Side-chain swaps in a nanobody against a bacterial MaoC-like protein

The target is a MaoC-like protein from bacteria, or possibly one domain of it.

Target sequence: MRHYSYESLEPGMKESFQRTVTEEMMELFYRISGDNNPMHMEGGIAKSKGFSGRLVYGMLTASFYSTLVGVYLPGEKCILQELDTSFHKPVYIGDQLLITGTVREKDELFRRVRISAVIRNQRGERVSKAAITVGFYE

The site is a face of beta strands and neighbouring loops, and the binder is a nanobody (VHH) of 117 residues.

Starting design: EVQLVESGGGLVQPGRSLTLSCAASGSISSNDLMGWYRQAPGKQRELVAAITSRFILYADSVKGRFTISRDNAKNSIYLQMNSLRPEDTALYYCARLPTEPYDEDYWGQGTQVTVSS

Folding the sequences together gives this model.
């Protein structure tokens, strides 16, 4: 758990971590969200649509942006306020995702920090990008 | 534009060491994610090691045996590979993988490492 204060953050600072997507994560996300779209289900339609297997939920992949800001950059002291994300490549069970965040700018008036993030798979491909705004308790 | 050129691959016996080098044609920023990836025959490319100014990551399979480093004066990154195993046999690529949303990725041509008796 990181503990960056607003004052300690500087543009260009980075943090990164890795997550492997598991079948258990898929089941947990289904139970949390209720998203039973056949594209994500065992025995569903992903293969008939040309994918190699069940697609991981885009929002499951995006949940790692919560880990990025809540644990790593800035960590404990922030509140996630805004997430703008896009998905560029399919994610599959077993993929090893590398999540990297970078501090872009600080908004002194509102004590907010803008963070850009990229998620890459084990082949080095970008699967998702995000622009994130975090605020601080004051 | 960045061009990346790997060198240092070869045929070695198990338990031996090699050092891979990657020279960049452009400036390597301490903020860029630089890394080594490898691809064995019939397998997908995988991360070996990555470095920025803030962190170094290793694949679990190479932790304790491989060391990534950077020399800004020579505009280069290195991979020291110790205690090589047959499983390390692969084509090793150097990569510059920006965290900027619209910056381009750059990949080298690769250098072959073969670990065999």
């Amino acid at each position: 758990m990181r503990h960056y204060s607003y004052e300690s953050l500087e543009p260009g600072m980075k943090e990164s971590f890795q997550r492997t997507v598991t079948e258990e994560m898929m089941e947990l996300f289904y139970r949390i969200s209720g998203d039973n779209n056949p594209m994500h289900m065992e025995g569903g339609i992903a293969k008939s649509k040309g994918f190699s297997g069940r697609l991981v939920y885009g929002m499951l992949t995006a949940s790692f942006y919560s880990t990025l800001v809540g644990v790593y950059l800035p960590g404990e002291k922030c509140i996630l306020q805004e997430l703008d994300t896009s998905f560029h490549k399919p994610v599959y069970i077993g993929d090893q995702l590398l999540i990297t965040g970078t501090v872009r700018e600080k908004d002194e008036l509102f004590r907010r920090v803008r963070i850009s993030a990229v998620i890459r798979n084990q082949r080095g491909e970008r699967v998702s990008k995000a622009a994130i705004t975090v605020g601080f308790y004051e | 534009e960045v061009q990346l050129v790997e060198s240092g691959g070869g045929l070695v016996q198990p338990g031996r060491s090699l050092t891979l080098s990657c020279a960049a044609s452009g400036s390597i920023s301490s903020n860029d994610l630089m890394g080594w990836y490898r691809q064995a025959p019939g397998k997908q490319r995988e991360l070996v090691a990555a470095i920025t100014s803030r962190f170094i990551l290793y694949a679990d399979s190479v932790k304790g045996r491989f060391t990534i480093s950077r020399d800004n004066a020579k505009n280069s990154i290195y991979l020291q590979m110790n205690s090589l195993r047959p499983e390390d046999t692969a084509l090793y690529y150097c990569a510059r993988l920006p965290t900027e949303p619209y910056d381009e990725d750059y990949w080298g041509q690769g250098t072959q490492v073969t670990v065999s008796s």

Residues are numbered sequentially along each chain, not by an antibody scheme. All structures and binding effects described here come from computation, and none has been measured.

At the start, the binder's CDR1 and CDR2 loops meet the target strand carrying K14, E15 and S16. CDR3 lies among the target's basic R104, R120, R126 and K129, while the framework rests against the target loop from Q122 to G124.

What happens when N31T in CDR1, R54S in CDR2 and P101A in CDR3 are made together?

Result: The combination is predicted to be neutral and is not kept. T31 still touches target K14 but loses the backbone hydrogen bond to it. S54 trades arginine's salt bridge with target E15 and hydrogen bond to Y4 for a hydrogen bond to the K14 backbone. A101 keeps its backbone bond to target R126 but only rests against K129. Losses and gains may offset one another.

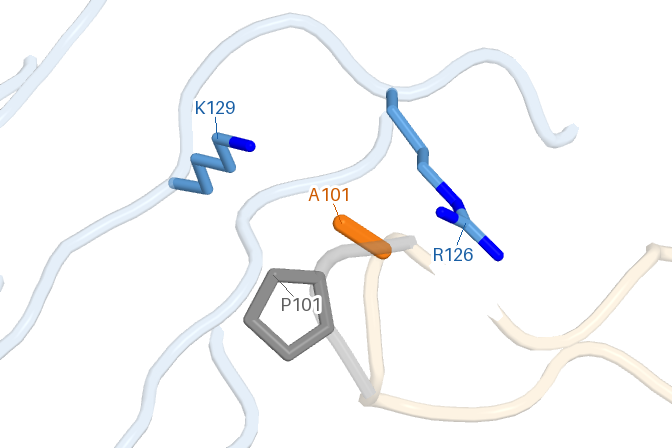
P101A is shown beside target R126 and K129, with the old side chain gray, the new one orange and target residues blue. Here and below, any dashes link polar atoms that lie close in one sampled model; a bond that most other predictions lack is treated as absent in the text.

How does L57W, in CDR2, affect the starting design?

Result: It scores about level with the start, which stays in place. Leucine only grazes target S16 and L98, whereas the larger tryptophan lies against Q18 and Q96 and hydrogen-bonds to Q18. Binder E100 meanwhile loses its backbone bond to target R126, which may cancel the gain.

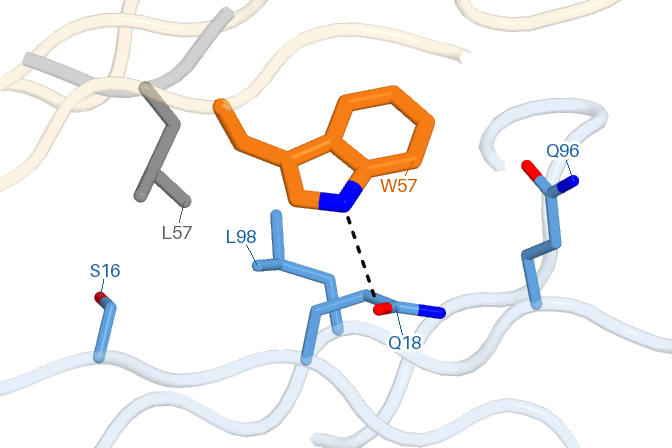
L57W is shown with target S16, Q18, Q96 and L98.

What does N31T do alone?

Result: No real change in binding is predicted, and N31 stays. Threonine again keeps the contact with target K14 without the backbone hydrogen bond, and binder E100 gains a salt bridge to that lysine, a possible compensation.

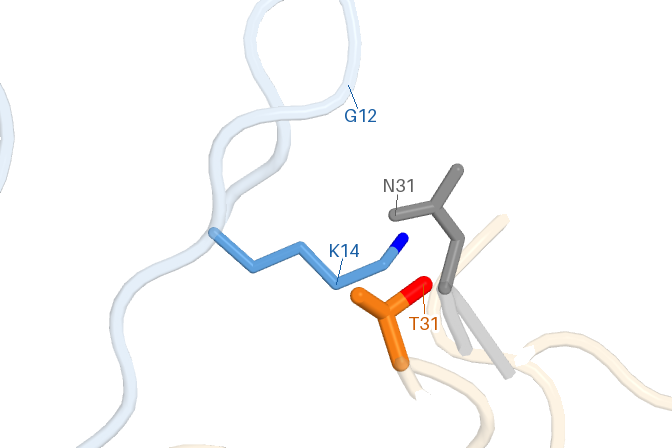
N31T is shown with target G12 and K14.

What follows from L97Y in CDR3?

Result: The variant underperforms the start in silico. Leucine lies against target R120, whose long side chain offers a nonpolar stem. With tyrosine, the binder cannot be placed reliably. The ring may be too bulky here, though there are no new contacts to confirm it.

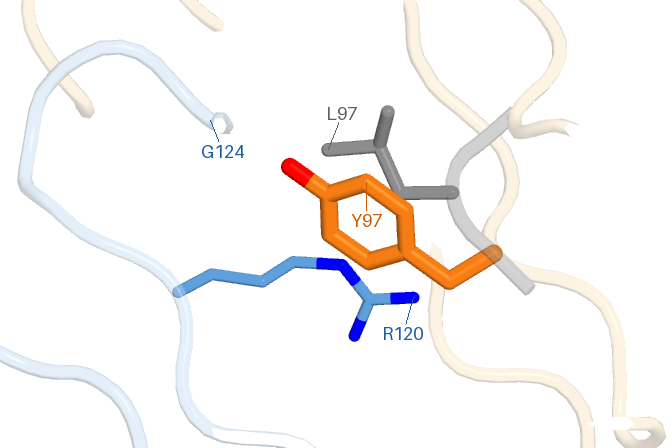
L97Y is shown with target R120 and G124.

How does the design respond to D105Q, further along CDR3?

Result: This swap is predicted to diminish binding and is dropped. Aspartate forms salt bridges with target R120 and R126, and the glutamine variant yields no dependable model of the complex. A neutral amide cannot form those bridges, so the lost charge is the likely cause.

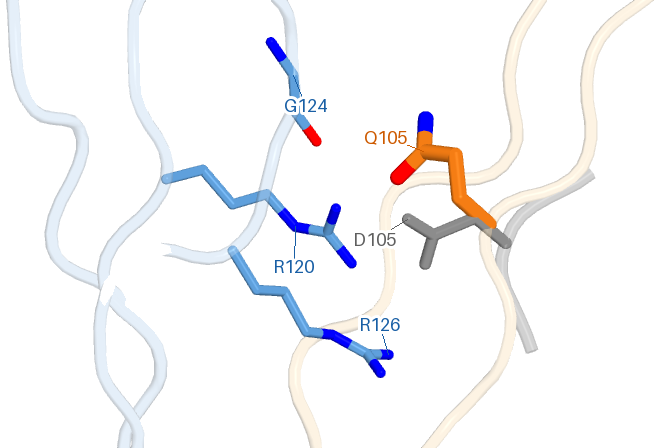
D105Q is shown with target R120, G124 and R126, the variant superimposed on the earlier design's pose.

What is the effect of shortening a CDR3 acid with E100D?

Result: It is predicted to be neutral, so E100 remains. Aspartate preserves the salt bridge with target R104 but gives up glutamate's packing there and its backbone bond to R126. Binder Y102 now leans on R104, and binder P101 loses its bond to target K129. Charge seems to count for more than length at this position.

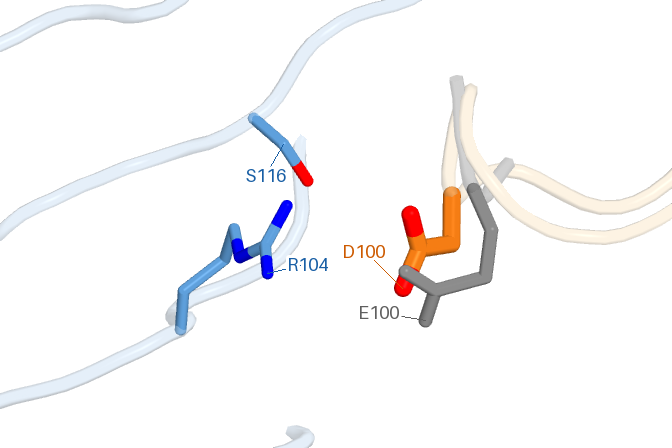
E100D is shown with target R104 and S116.

How does F55I, in CDR2, compare with the start?

Result: It outperforms the start in silico and becomes the best design so far. Phenylalanine contacts target S16, while isoleucine also reaches F17 and L98, suggesting that the branched side chain settles more closely on this largely nonpolar patch. Binder L47, R54 and L97 also gain packing against target Q122, E15 and G124, respectively.

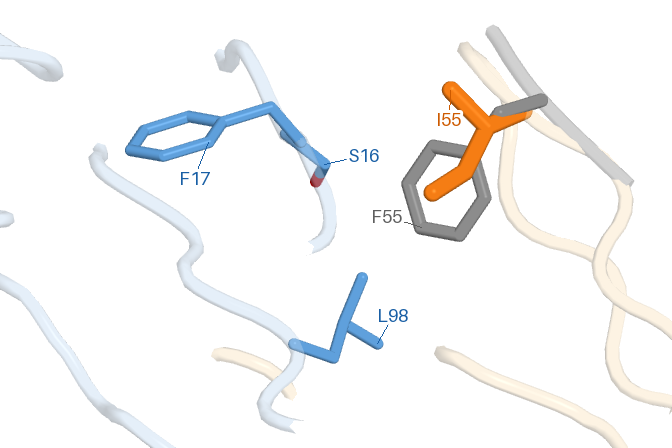
F55I is shown with target S16, F17 and L98, the old binder superimposed on the new pose.

What happens when the reversal I55F is combined with P98G and Y102D in CDR3?

Result: The variant scores above the F55I design, and all three swaps are carried forward. Restored F55 keeps target S16 but loses F17 and L98. G98 retains proline's backbone bond to target R120, and position 102 shifts from brushing target K129 to brushing R126. Binder T99 and E100 gain packing on target K14 and R104, while binder L47, R54 and L57 lose some of theirs. Glycine may let the loop relax, and aspartate may suit the basic surroundings, but no single swap can take the credit.

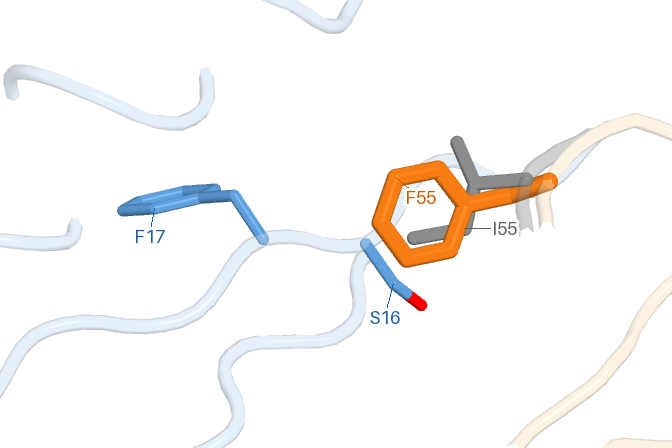
I55F is shown with target S16 and F17, the old binder superimposed on the new pose.

What does adding a hydroxyl through F55Y do?

Result: It is predicted to be deleterious, and F55 stays. Both rings rest on target S16, so the contacts do not explain the difference. One possibility is that a polar hydroxyl is poorly accommodated near target F17.

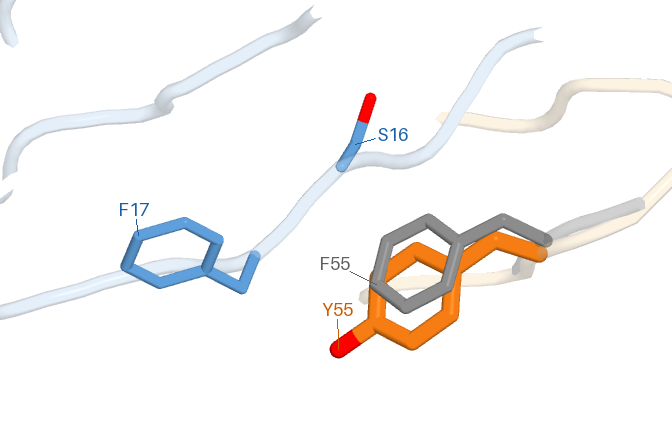
F55Y is shown with target S16 and F17.

How does L57W fare now that the binder carries G98 and D102?

Result: Here it is predicted to boost binding, giving a new best design so far. Leucine touches target Q18, and tryptophan extends across both Q18 and Q96, plausibly because its broad ring can cover more of the glutamine side chains. Binder N31 gains a hydrogen bond to the backbone of target G12, and binder E100 gains contact with target T102. The same swap is neutral in the starting design, so its value appears to depend on the rest of the binder.

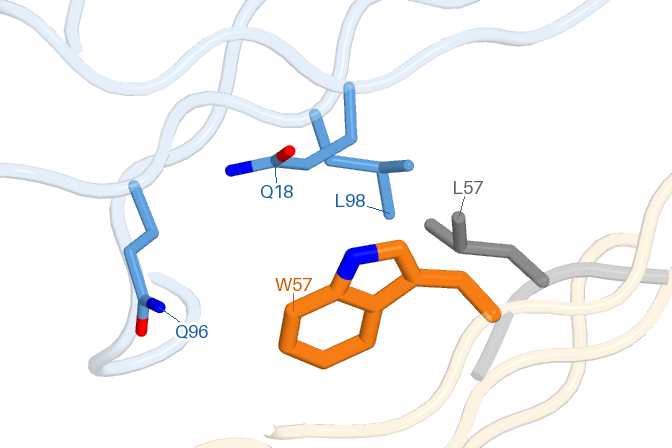
L57W is shown with target Q18, Q96 and L98.

What comes of reversing a CDR3 charge with E104R?

Result: The variant performs about the same in silico and is not adopted. Either side chain only skims target R126, which probably explains why the sign of the charge matters so little.

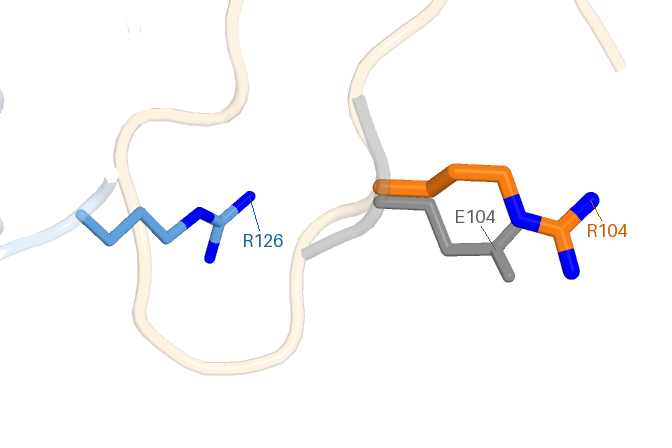
E104R is shown with target R126.

How does A50D, in CDR2, change things?

Result: It scores far below the best design so far. Alanine makes only glancing contact with target L98, and the aspartate variant has no trustworthy predicted arrangement. A larger, charged group may be costly to bury beside that leucine.

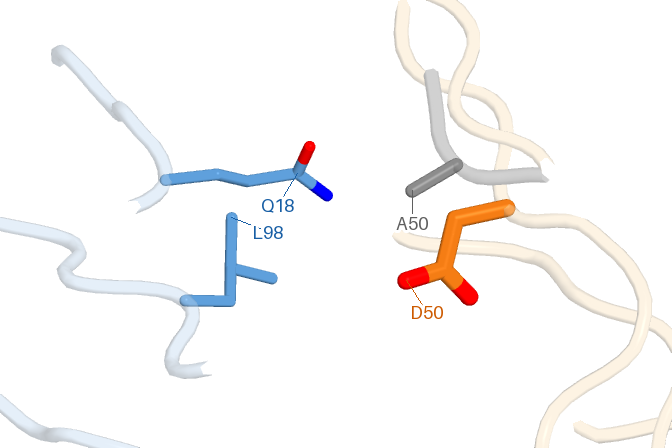
A50D is shown with target Q18 and L98.

What does P101A do as a single swap?

Result: The predicted effect is neutral, and proline is retained. Both residues hydrogen-bond through the backbone to target R126 and lie against K129, so the proline ring seems unnecessary for these contacts.

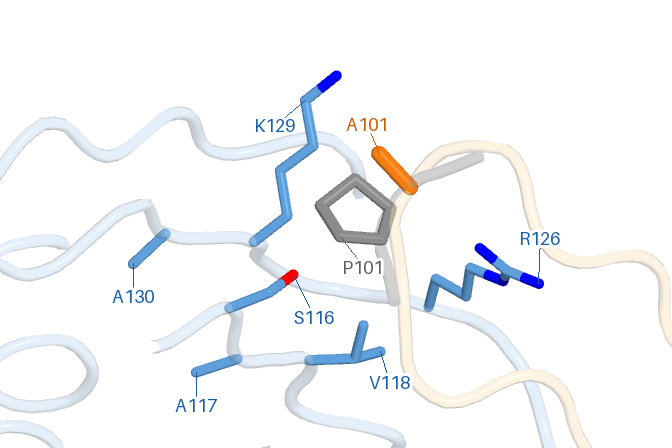
P101A is shown with target S116, A117, V118, R126, K129 and A130.

What happens when F55D places an acid in CDR2?

Result: Binding is predicted to diminish sharply, and the swap is discarded. In the best design so far, F55 sits against target S16, F17 and L98. Aspartate gives up that packing for a salt bridge with target R2 and comes near the like-charged E15. Binder W57 gains contact with the vacated patch but loses target Q96. The salt bridge apparently cannot repay the lost nonpolar contact and the repulsion.

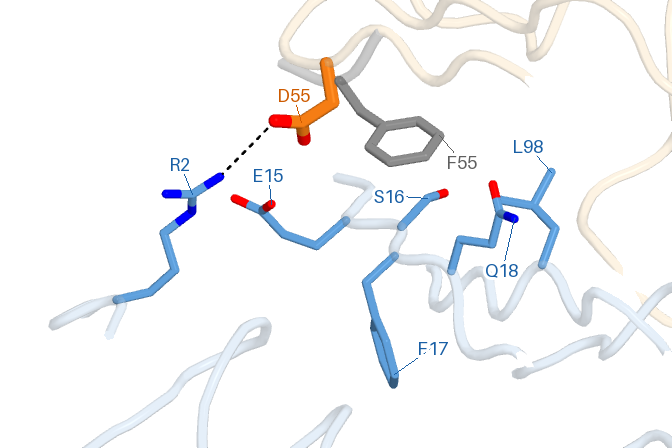
F55D is shown with target R2, E15, S16, F17, Q18 and L98.

How do N31Q and L33N in CDR1 fare together with G98Y in CDR3?

Result: The variant greatly underperforms the best design so far in silico. Before the swaps, N31 bonds to the backbone of target G12 and touches K14, L33 rests on target L98, and the G98 backbone bonds to target R120. Afterwards, the complex cannot be modelled with confidence. Lost nonpolar contact at 33 or crowding at 98 could be responsible, but the three swaps cannot be separated.

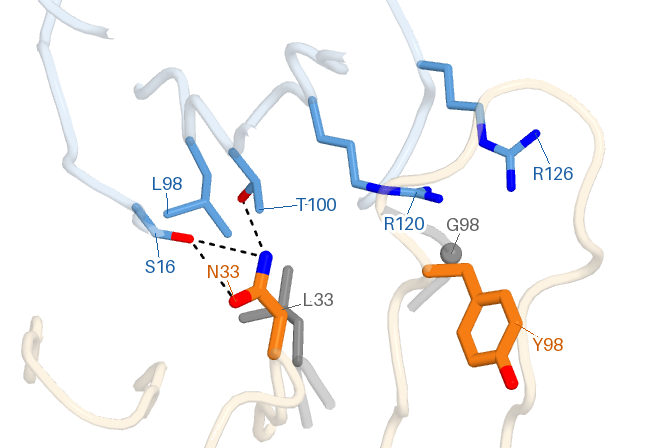
G98Y and L33N are shown with target S16, L98, T100, R120 and R126.

The best design overall differs from the start by L57W, P98G and Y102D. It scores far above the start, and its interface is predicted with moderate confidence.

Final design: EVQLVESGGGLVQPGRSLTLSCAASGSISSNDLMGWYRQAPGKQRELVAAITSRFIWYADSVKGRFTISRDNAKNSIYLQMNSLRPEDTALYYCARLGTEPDDEDYWGQGTQVTVSS

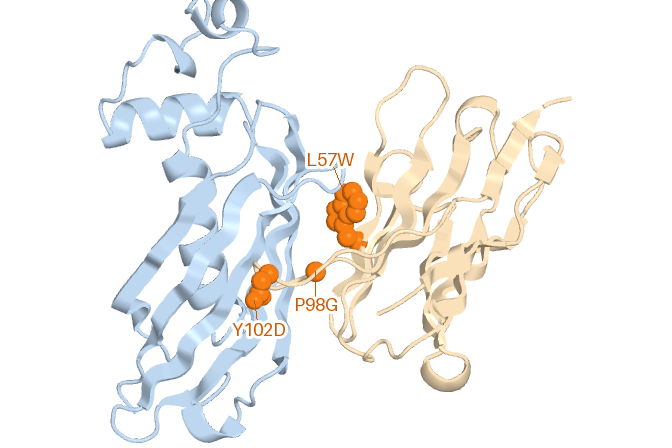
The whole final complex is shown with the target pale blue, the binder pale orange and the side chains that differ from the start as orange spheres.

Against this target, the predictions favor a CDR3 that meets the basic patch with well-placed acids: D105 for target R120 and R126, and glutamate or aspartate at 100 for target R104. They prefer leucine to tyrosine at 97, and favor G98 and D102, which are only tested together. Backbone hydrogen bonds to target R120 and R126 help hold this loop, while position 101 tolerates alanine and position 104 either charge.

On the strand face, the predictions favor a hydrophobic residue, isoleucine or phenylalanine, at binder position 55 against target S16, F17 and L98. With G98 and D102 present, they also favor tryptophan at 57 across target Q18 and Q96. Binder N31, L33, R54 and T99 and the framework contacts with target Q122 to G124 complete the modelled interface. The changes to avoid are tyrosine or aspartate at 55, aspartate at 50, tyrosine at 97, loss of the charge at 105, and the combination of N31Q, L33N and G98Y.